The target is phosphoglycolate phosphatase from Alphaproteobacteria. Its binding site centres on an alanine-rich helix bearing exposed glutamates, flanked by loops that contain proline and lysine. The binder is a helical minibinder of 87 residues. All structures and changes in binding described here come from computation, not measurement.

Target sequence: MRAVVFDLDGTLVDSVAAIADIGNTLVGELGLAPLCLDEARGYIGNGAAKFVERALAARGRTPTGADLHIHVERFETLYAAAPGDANRPFPGVEATLRLLKARGVALGLCTNKPGAPTTNLLAALGWSELFAAVVTGDTLAQKKPDPAPLHHCARLLGHAAAGGHIAYVGDSEVDAATAEAAGAPFLLYTEGYRKAPVEALPHRAAFSDYGRLPELLDALFVDLAETR

Starting binder sequence: RRRSDEEEAREYVEFLRAIFAFARANRILAELAERGETSERLLRELQRSLAFLEAFDGDSDDYDPFKAYVRGNAPLANELLRRGGFR

Predicted starting complex, target first:
């Protein structure tokens, strides 16, 4: 059986507005001016602590150590309580996921997003039963680019990440490194939050239109079967 | 507050080098664990990747796993290179 594992933020959903809302609650509690969406987009990608650090620095605040951790903990508390309904699937995502599932492809989710926000997002989108395996930033001690989350997700789907039966779909440098570390073939969604040029990231294929993903997967799995 | 475009680009390149050094080290170690052996060339690449991660001067919280990873795996890599006459 074929399986496909997806990243979430920047791959399946545009989460910038949702994350900006959380950050703006935090900076507002501190009496600071809100971030615009472009600022928030630029601060996403390196985890909650880095987002908070960048948001505060943009407003002239550079807490360190325990003081920074207080703000990070506040951000994470706000994030866990957020309802998840500000997240928007990228064009064609839901139709593509449901088509793949209808064709008997098992779907997995491998995200550094914490468990509670992930659950809230999936519920808000009506996706709570869509993924046969869900690995979040809270599932293991390790996060991407460590390969352990992807290995774990693959095992829950009944496969090895390097076994030729799993494809990994992501949008970022972290995803490309995760797939390389795990030995999984990587498909790069180009319309997410990547900063590097497409050609700088190892990938089997790149795509901007989710309507193309099923045929890319078919071609990939044929190639993997022929070269095993 | 605002860093130069050149400074941001340099930090980003160092970040890319770090995460792909980590990816290469993981692949080589996985092959070694599965097969019990690997080439001298891959062992030297492993050692270079671990040395880069140990020296990487990123934000400490974001990259603490890199230093822990090096601490756990450098002794094996160094021992195998010390034996380096078997190829």
């Amino acid at each position: 059986m074929r399986a496909v594992v997806f990243d979430l933020d920047g791959t399946l959903v545009d989460s910038v507005a949702a994350i900006a809302d959380i950050g703006n609650t935090l900076v507002g509690e501190l009496g600071l001016a809100p971030l615009c969406l472009d600022e928030a987009r630029g601060y996403i990608g390196n985890g909650a602590a880095k987002f908070v650090e960048r948001a505060l620095a943009a407003r002239g605040r550079t807490p360190t150590g325990a003081d920074l951790h207080i703000h990070v903990e506040r951000f994470e508390t706000l994030y866990a309580a957020a309802p998840g309904d500000a997240n928007r699937p990228f064009p064609g995502v839901e139709a593509t996921l449901r088509l793949l599932k209808a064709r008997g492809v098992a779907l997995g989710l491998c995200t550094n997003k914490p468990g509670a926000p992930t659950t809230n997002l999936l519920a808000a989108l009506g996706w709570s039963e869509l993924f046969a395996a869900v690995v979040t930033g809270d599932t293991l001690a390790q996060k991407k680019p460590d390969p352990a989350p992807l290995h774990h997700c693959a095992r829950l789907l009944g496969h090895a990440a390097a076994g030729g039966h799993i494809a990994y779909v992501g949008d970022s440098e972290v995803d490309a490194a995760t797939a390389e570390a795990a030995g999984a073939p990587f498909l790069l969604y180009t319309e997410g939050y990547r900063k590097a040029p497409v050609e700088a990231l190892p990938h089997r294929a790149a795509f901007s239109d989710y309507g193309r993903l099923p045929e890319l997967l078919d071609a990939l799995f044929v190639d993997l079967a022929e070269t095993r | 507050r605002r860093r130069s475009d050149e400074e941001e680009a340099r930090e980003y390149v160092e970040f890319l080098r770090a995460i792909f050094a980590f990816a290469r080290a993981n692949r080589i170690l996985a092959e070694l664990a599965e097969r019990g052996e690997t080439s001298e060339r891959l062992l030297r690449e492993l050692q270079r990747s671990l040395a880069f991660l140990e020296a990487f001067d990123g934000d400490s919280d974001d990259y603490d796993p890199f230093k822990a990873y090096v601490r756990g795996n450098a002794p094996l890599a160094n021992e195998l290179l010390r034996r380096g006459g078997f190829r």

The starting binder, which lays its first helix across the site, serves as the initial lead. The first design combines Phe22Tyr and Arg27Asn in that helix. Phe22 rests on target Pro145, Asp146 and Pro147, and Arg27 on target Glu180, Ala181 and Gly183. In this binder, the pair is predicted to reduce binding, and it is dropped. No reliable bound arrangement emerges. Losing a long, positive side chain beside Glu180 may matter, but so may the added hydroxyl.

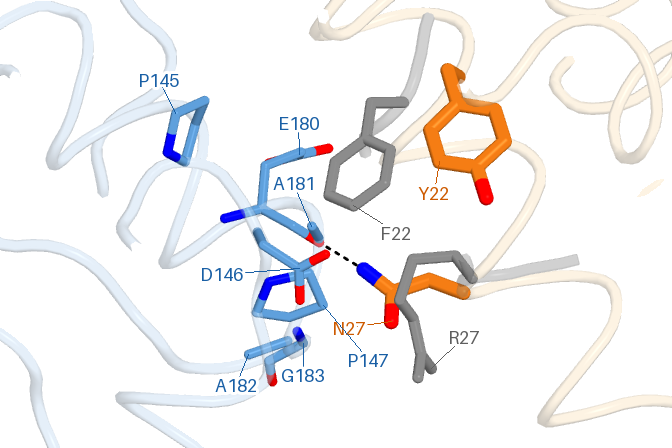
Phe22Tyr and Arg27Asn, with old side chains in gray, new ones in orange and target residues, including Pro145, Asp146 and Glu180, in blue. Here and below, any dashes link polar atoms that lie close in one sampled model; the text counts only contacts that most of the models share.

The next design carries Tyr12Phe and Asp62Glu. Tyr12, in the first helix, lies against target Glu173, Lys195 and Ala196, hydrogen-bonding to Glu173 and the Ala196 backbone. Asp62, in the third helix, only grazes target Lys50. The computed verdict is a gain, and this design becomes the current lead. Phe12 keeps the same neighbours without the hydrogen bonds, while the longer Glu62 lies against Lys50 and forms a salt bridge with target Arg54. Binder Arg27 loses contact with target Glu180 and Ala181. The hydroxyl appears dispensable, although neither substitution can be credited alone.

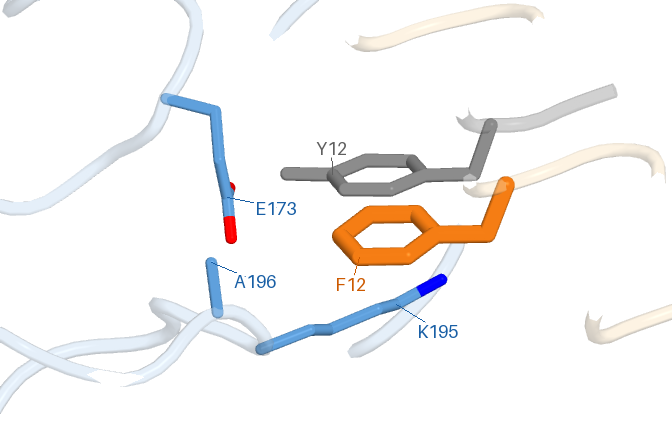
Tyr12Phe beside target Glu173, Lys195 and Ala196.

Ala23Arg is paired with Leu50Arg. Ala23 sits against target Ala177, Glu180 and Ala181, whereas binder Leu50, in the second helix, has no persistent target contact. In the model, the pair renders the binder far less sticky toward the target, and it is not kept. The complex cannot be placed with confidence. Arginine may be too large for the space alanine occupies, though replacing Leu50 could also disturb the fold.

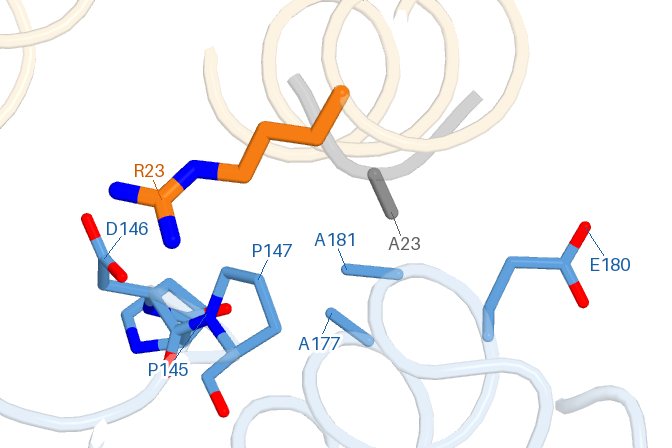
Ala23Arg, overlaid on the current lead's pose, near target Ala177, Glu180 and Ala181.

Phe22Pro and Arg24Pro both fall in the first helix, where Phe22 touches target Pro145 and Asp146 and Arg24 forms a salt bridge with target Glu180. Should these substitutions be made, recognition of the target is expected to deteriorate sharply, so the current lead stands. No dependable pose is found. Proline lacks the backbone hydrogen that a helix uses, so the pair probably distorts the helix as well as removing those contacts.

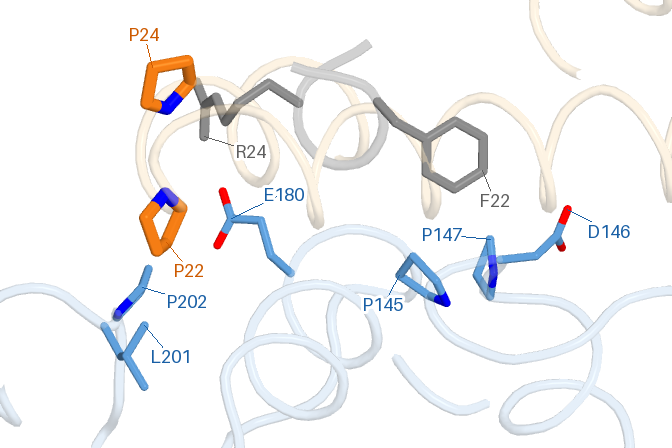
Phe22Pro and Arg24Pro, overlaid on the current lead's pose, near target Pro145, Asp146 and Glu180.

Phe22Tyr returns, now with Arg27Asp. In the current lead, Phe22 meets target Pro145 and Asp146, and Arg27 meets target Gly183. The mutant looks like a large step backward in predicted binding and is discarded. Its position on the target is uncertain. A plausible cause is repulsion between the new aspartate and target Glu180, although the tyrosine may contribute.

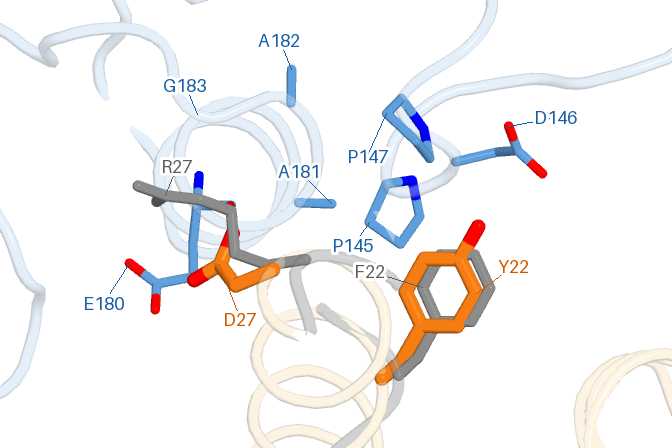
Phe22Tyr and Arg27Asp, overlaid on the current lead's pose, near target Pro145, Asp146, Glu180 and Gly183.

Another design joins Ala23Asn to Phe66Leu. Ala23 faces target Ala177, Glu180 and Ala181, and Phe66, in the third helix, leans on target Pro145. In this binder, the substitutions greatly reduce modelled binding, and neither is retained. The new contacts cannot be assigned reliably. Crowding at position 23 would fit both asparagine and arginine, but losing the ring at position 66 is another possible cause.

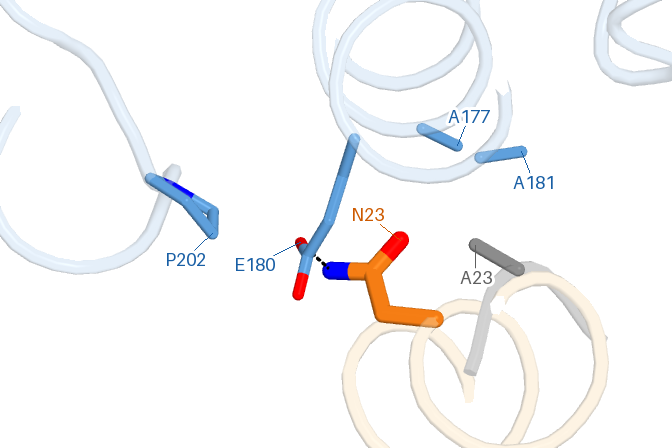
Ala23Asn beside target Ala177, Glu180, Ala181 and Pro202.

Phe20Val is tested alone. In the first helix, Phe20 covers a nonpolar patch formed by target Ala176, Ala177, Leu201 and Pro202. The computed verdict is a heavy loss, and phenylalanine stays. The variant has no well-defined bound position. Valine is probably too short to cover the patch, and its branching is also less suited to a helix.

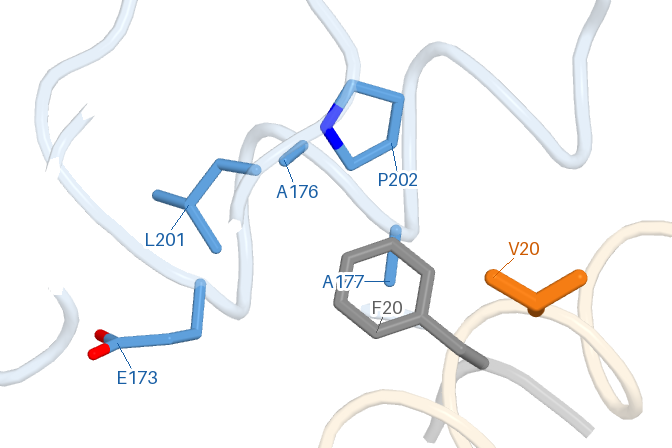
Phe20Val among target Ala176, Ala177, Leu201 and Pro202.

Ser39Asp is combined with Glu62Asp, which restores the starting residue at position 62. Ser39 lies in a loop with no lasting target contact, while Glu62 engages target Lys50 and Arg54. In the model, the pair renders the binder stickier toward the target, and the current lead now carries Tyr12Phe and Ser39Asp. Neither aspartate touches the target consistently, but binder Arg27 regains target Glu180 and Ala181. The salt bridge to Arg54 thus seems unnecessary, though the contacts do not reveal which substitution helps.

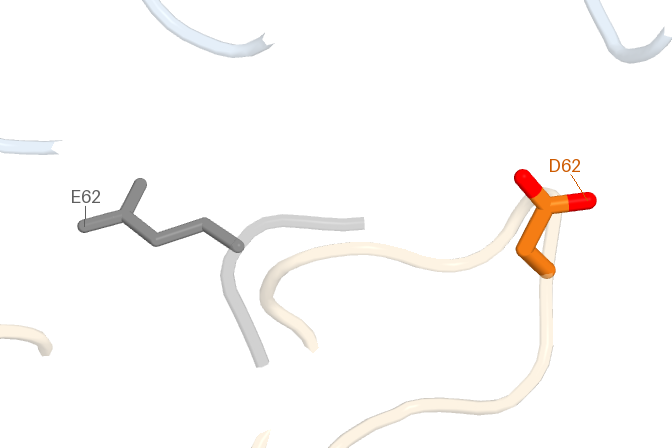
Glu62Asp, with the earlier binder overlaid on the new pose and no target residue close enough to draw.

Arg10Glu and Glu11Asp alter first-helix residues that have no regular partner on the target. Should both be made, recognition is predicted to deteriorate, and they are set aside. The new residues also stay off the target. Elsewhere, binder Phe20 gains contact with target Glu180, and binder Phe15 loses target Val174. Any effect is presumably indirect, perhaps through charge or helix stability.

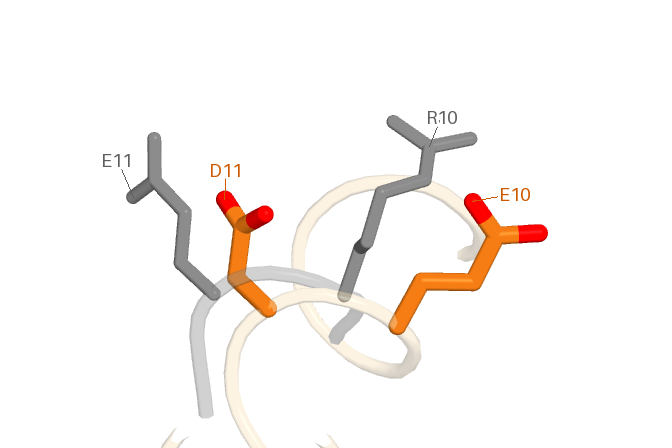
Arg10Glu and Glu11Asp, with no target residue near enough to show.

Phe22Tyr is next paired with Gly85Arg. Phe22 lies over target Pro145, Asp146 and Pro147, and Gly85 is a loop residue without stable target contact. The mutant looks like a step backward in computed binding, leaving the current lead unchanged. Tyr22 hydrogen-bonds to Asp146 and keeps Pro145 but loses Pro147. Arg85 finds no steady partner, and binder Phe15 again parts from target Val174. Every design containing Tyr22 has fared worse, which suggests that this proline-lined surface prefers phenylalanine, although tyrosine is never tested alone.

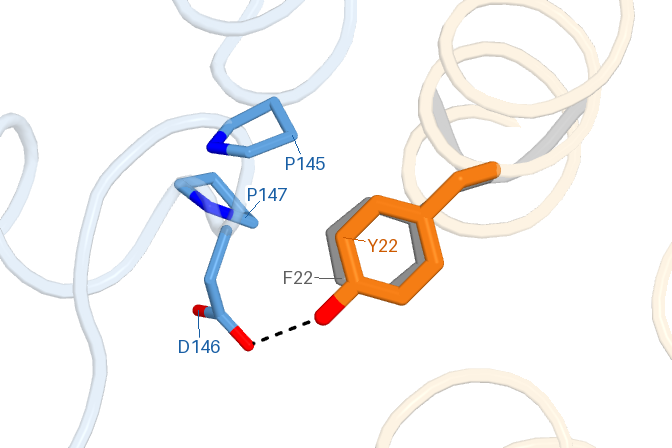
Phe22Tyr beside target Pro145, Asp146 and Pro147.

Glu8Ala removes a charge from the first helix, at a position with no sustained target contact. In this binder, it reduces predicted binding and is not adopted. Ala8 likewise stays clear of the target. Binder Ile19 moves from target Glu173 to Val174, and binder Asp62 forms a salt bridge with target Lys50. Binder Phe15 and Arg27 lose target Val174 and Glu180, respectively. These scattered changes offer no clear explanation.

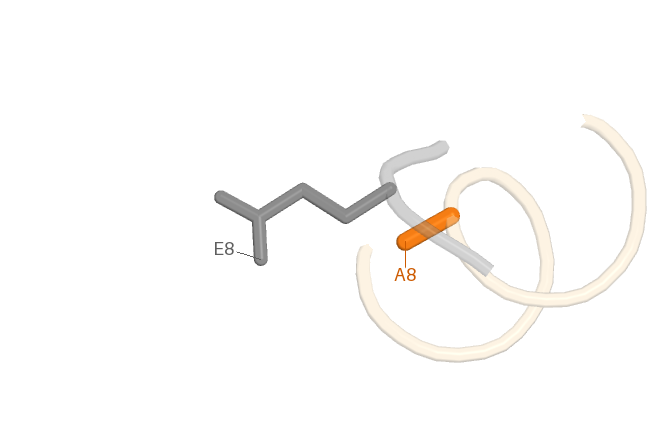
Glu8Ala, with no target residue within drawing range.

Ala23Leu and Arg27Glu change positions one helical turn apart. Both original residues touch target Glu180 and Ala181, with Ala23 also reaching target Ala177 and Arg27 reaching target Gly183. The computed verdict is a large loss, and both are rejected. No trustworthy complex results. Leucine is nonpolar, so size is the likelier common problem at position 23, while glutamate at position 27 may repel Glu180.

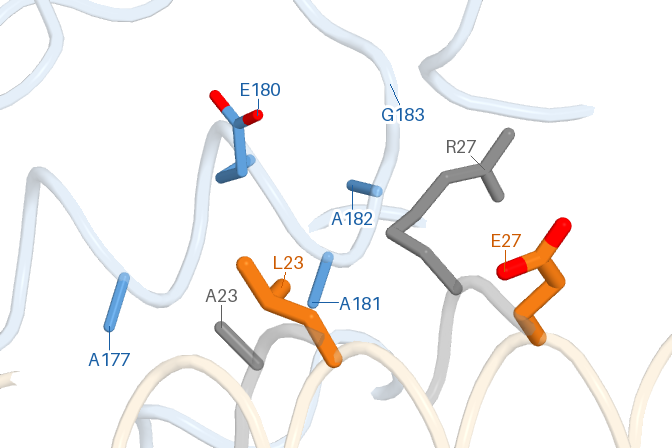
Ala23Leu and Arg27Glu near target Ala177, Glu180, Ala181 and Gly183.

Arg27Glu is also combined with Leu16Val. Leu16, in the first helix, rests against target Glu173, and Arg27 against target Glu180, Ala181 and Gly183. In the model, the pair renders the binder much less sticky, and the current lead is retained. The binding geometry is unresolved. Charge repulsion again fits, though the shorter valine could also lose contact with Glu173.

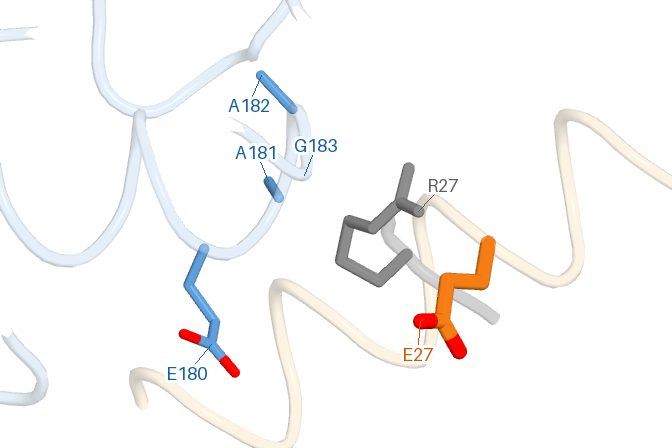
Arg27Glu beside target Glu180, Ala181, Ala182 and Gly183.

Leu29Ala shortens a first-helix side chain that makes no consistent contact with the target. Should it be made, recognition is expected to improve greatly, and this design becomes the current lead. Ala29 does not engage the target either, but the binder shifts. Its Val13 meets target Ala200, its Arg24 settles against target Glu180, and its Arg27 hydrogen-bonds to the Glu180 backbone. Binder Phe12, Phe15 and Ile19 give up target Lys195, Val174 and Pro145, respectively. The smaller side chain may let the binder's helices repack and seat more favorably.

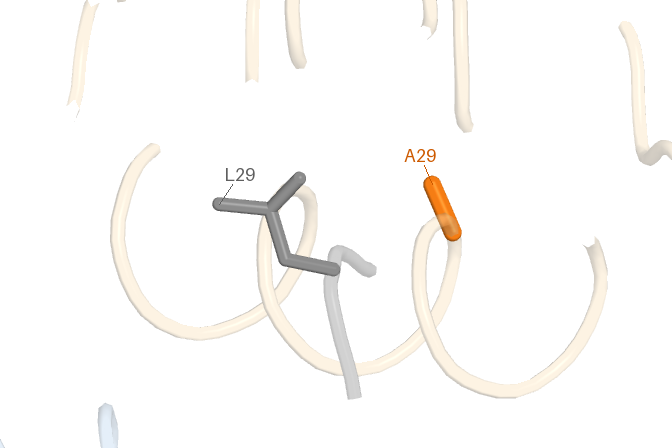
Leu29Ala, with the earlier binder overlaid on the new pose and no target residue close enough to draw.

Phe12Asp is paired with Tyr69Ile. Phe12 now touches target Glu173, and Tyr69, in the third helix, spans target Pro145, Asp146, Pro147 and Ala181. The mutant looks like a major step backward in predicted binding and is dropped. Asp12 only brushes target Lys195, and Ile69 has no lasting contact. The binder shifts again, losing the newly gained contacts of Val13, Arg24 and Arg27, while its Ile19 and Phe22 meet target Pro145 and Ile19 also meets target Ala177. Loss of either ring, or an acid placed near Glu173, could be responsible.

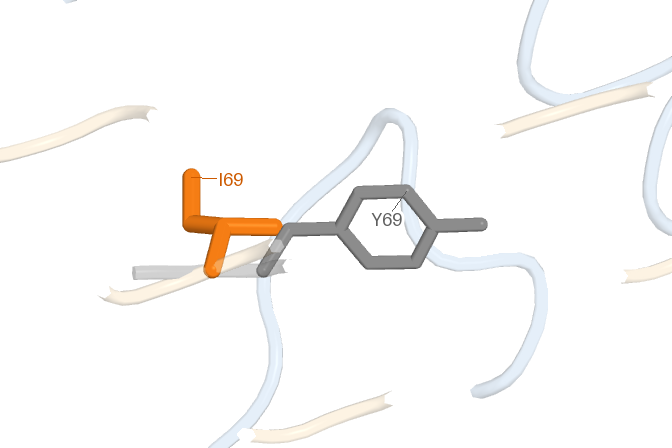
Tyr69Ile, with the earlier binder overlaid on the new pose and no target residue near enough to show.

The best design overall carries Tyr12Phe, Leu29Ala and Ser39Asp. It is predicted to bind far better than the starting binder, and its interface is modelled with confidence.

Final binder sequence: RRRSDEEEAREFVEFLRAIFAFARANRIAAELAERGETDERLLRELQRSLAFLEAFDGDSDDYDPFKAYVRGNAPLANELLRRGGFR

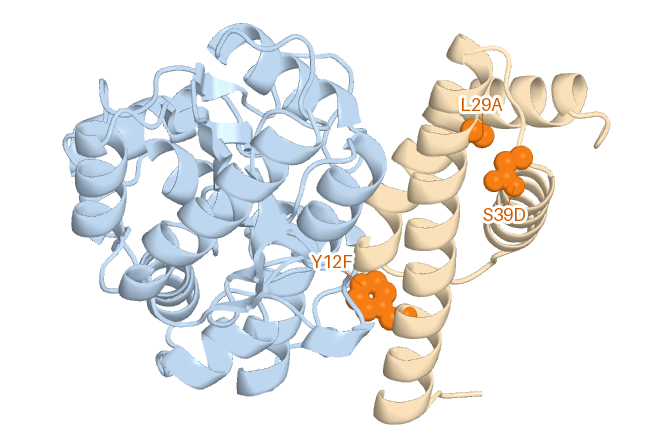
The final complex, with the target in pale blue, the binder in pale orange and the side chains from Tyr12Phe, Leu29Ala and Ser39Asp as orange spheres.

Against this target, the predictions favor an interface built from the binder's first and third helices. The clearest preference is for a large nonpolar side chain at position 20, where phenylalanine covers target Ala176, Ala177, Leu201 and Pro202. Paired substitutions suggest, less firmly, a small residue at 23, arginine at 24 and 27 beside target Glu180, phenylalanine at 22, and Phe12 and Leu16 against target Glu173. In the third helix, aromatic Phe66 and Tyr69 cover the surface around target Pro145, while binder Asp62 pairs with target Lys195 and binder Asn73 hydrogen-bonds to target Asp146.

The predictions disfavor designs with bulk at 23, acids at 12 or 27, prolines in the first helix, or smaller replacements for the interface rings. They also favor alanine at 29, away from the target, where a smaller side chain appears to change how the whole binder sits.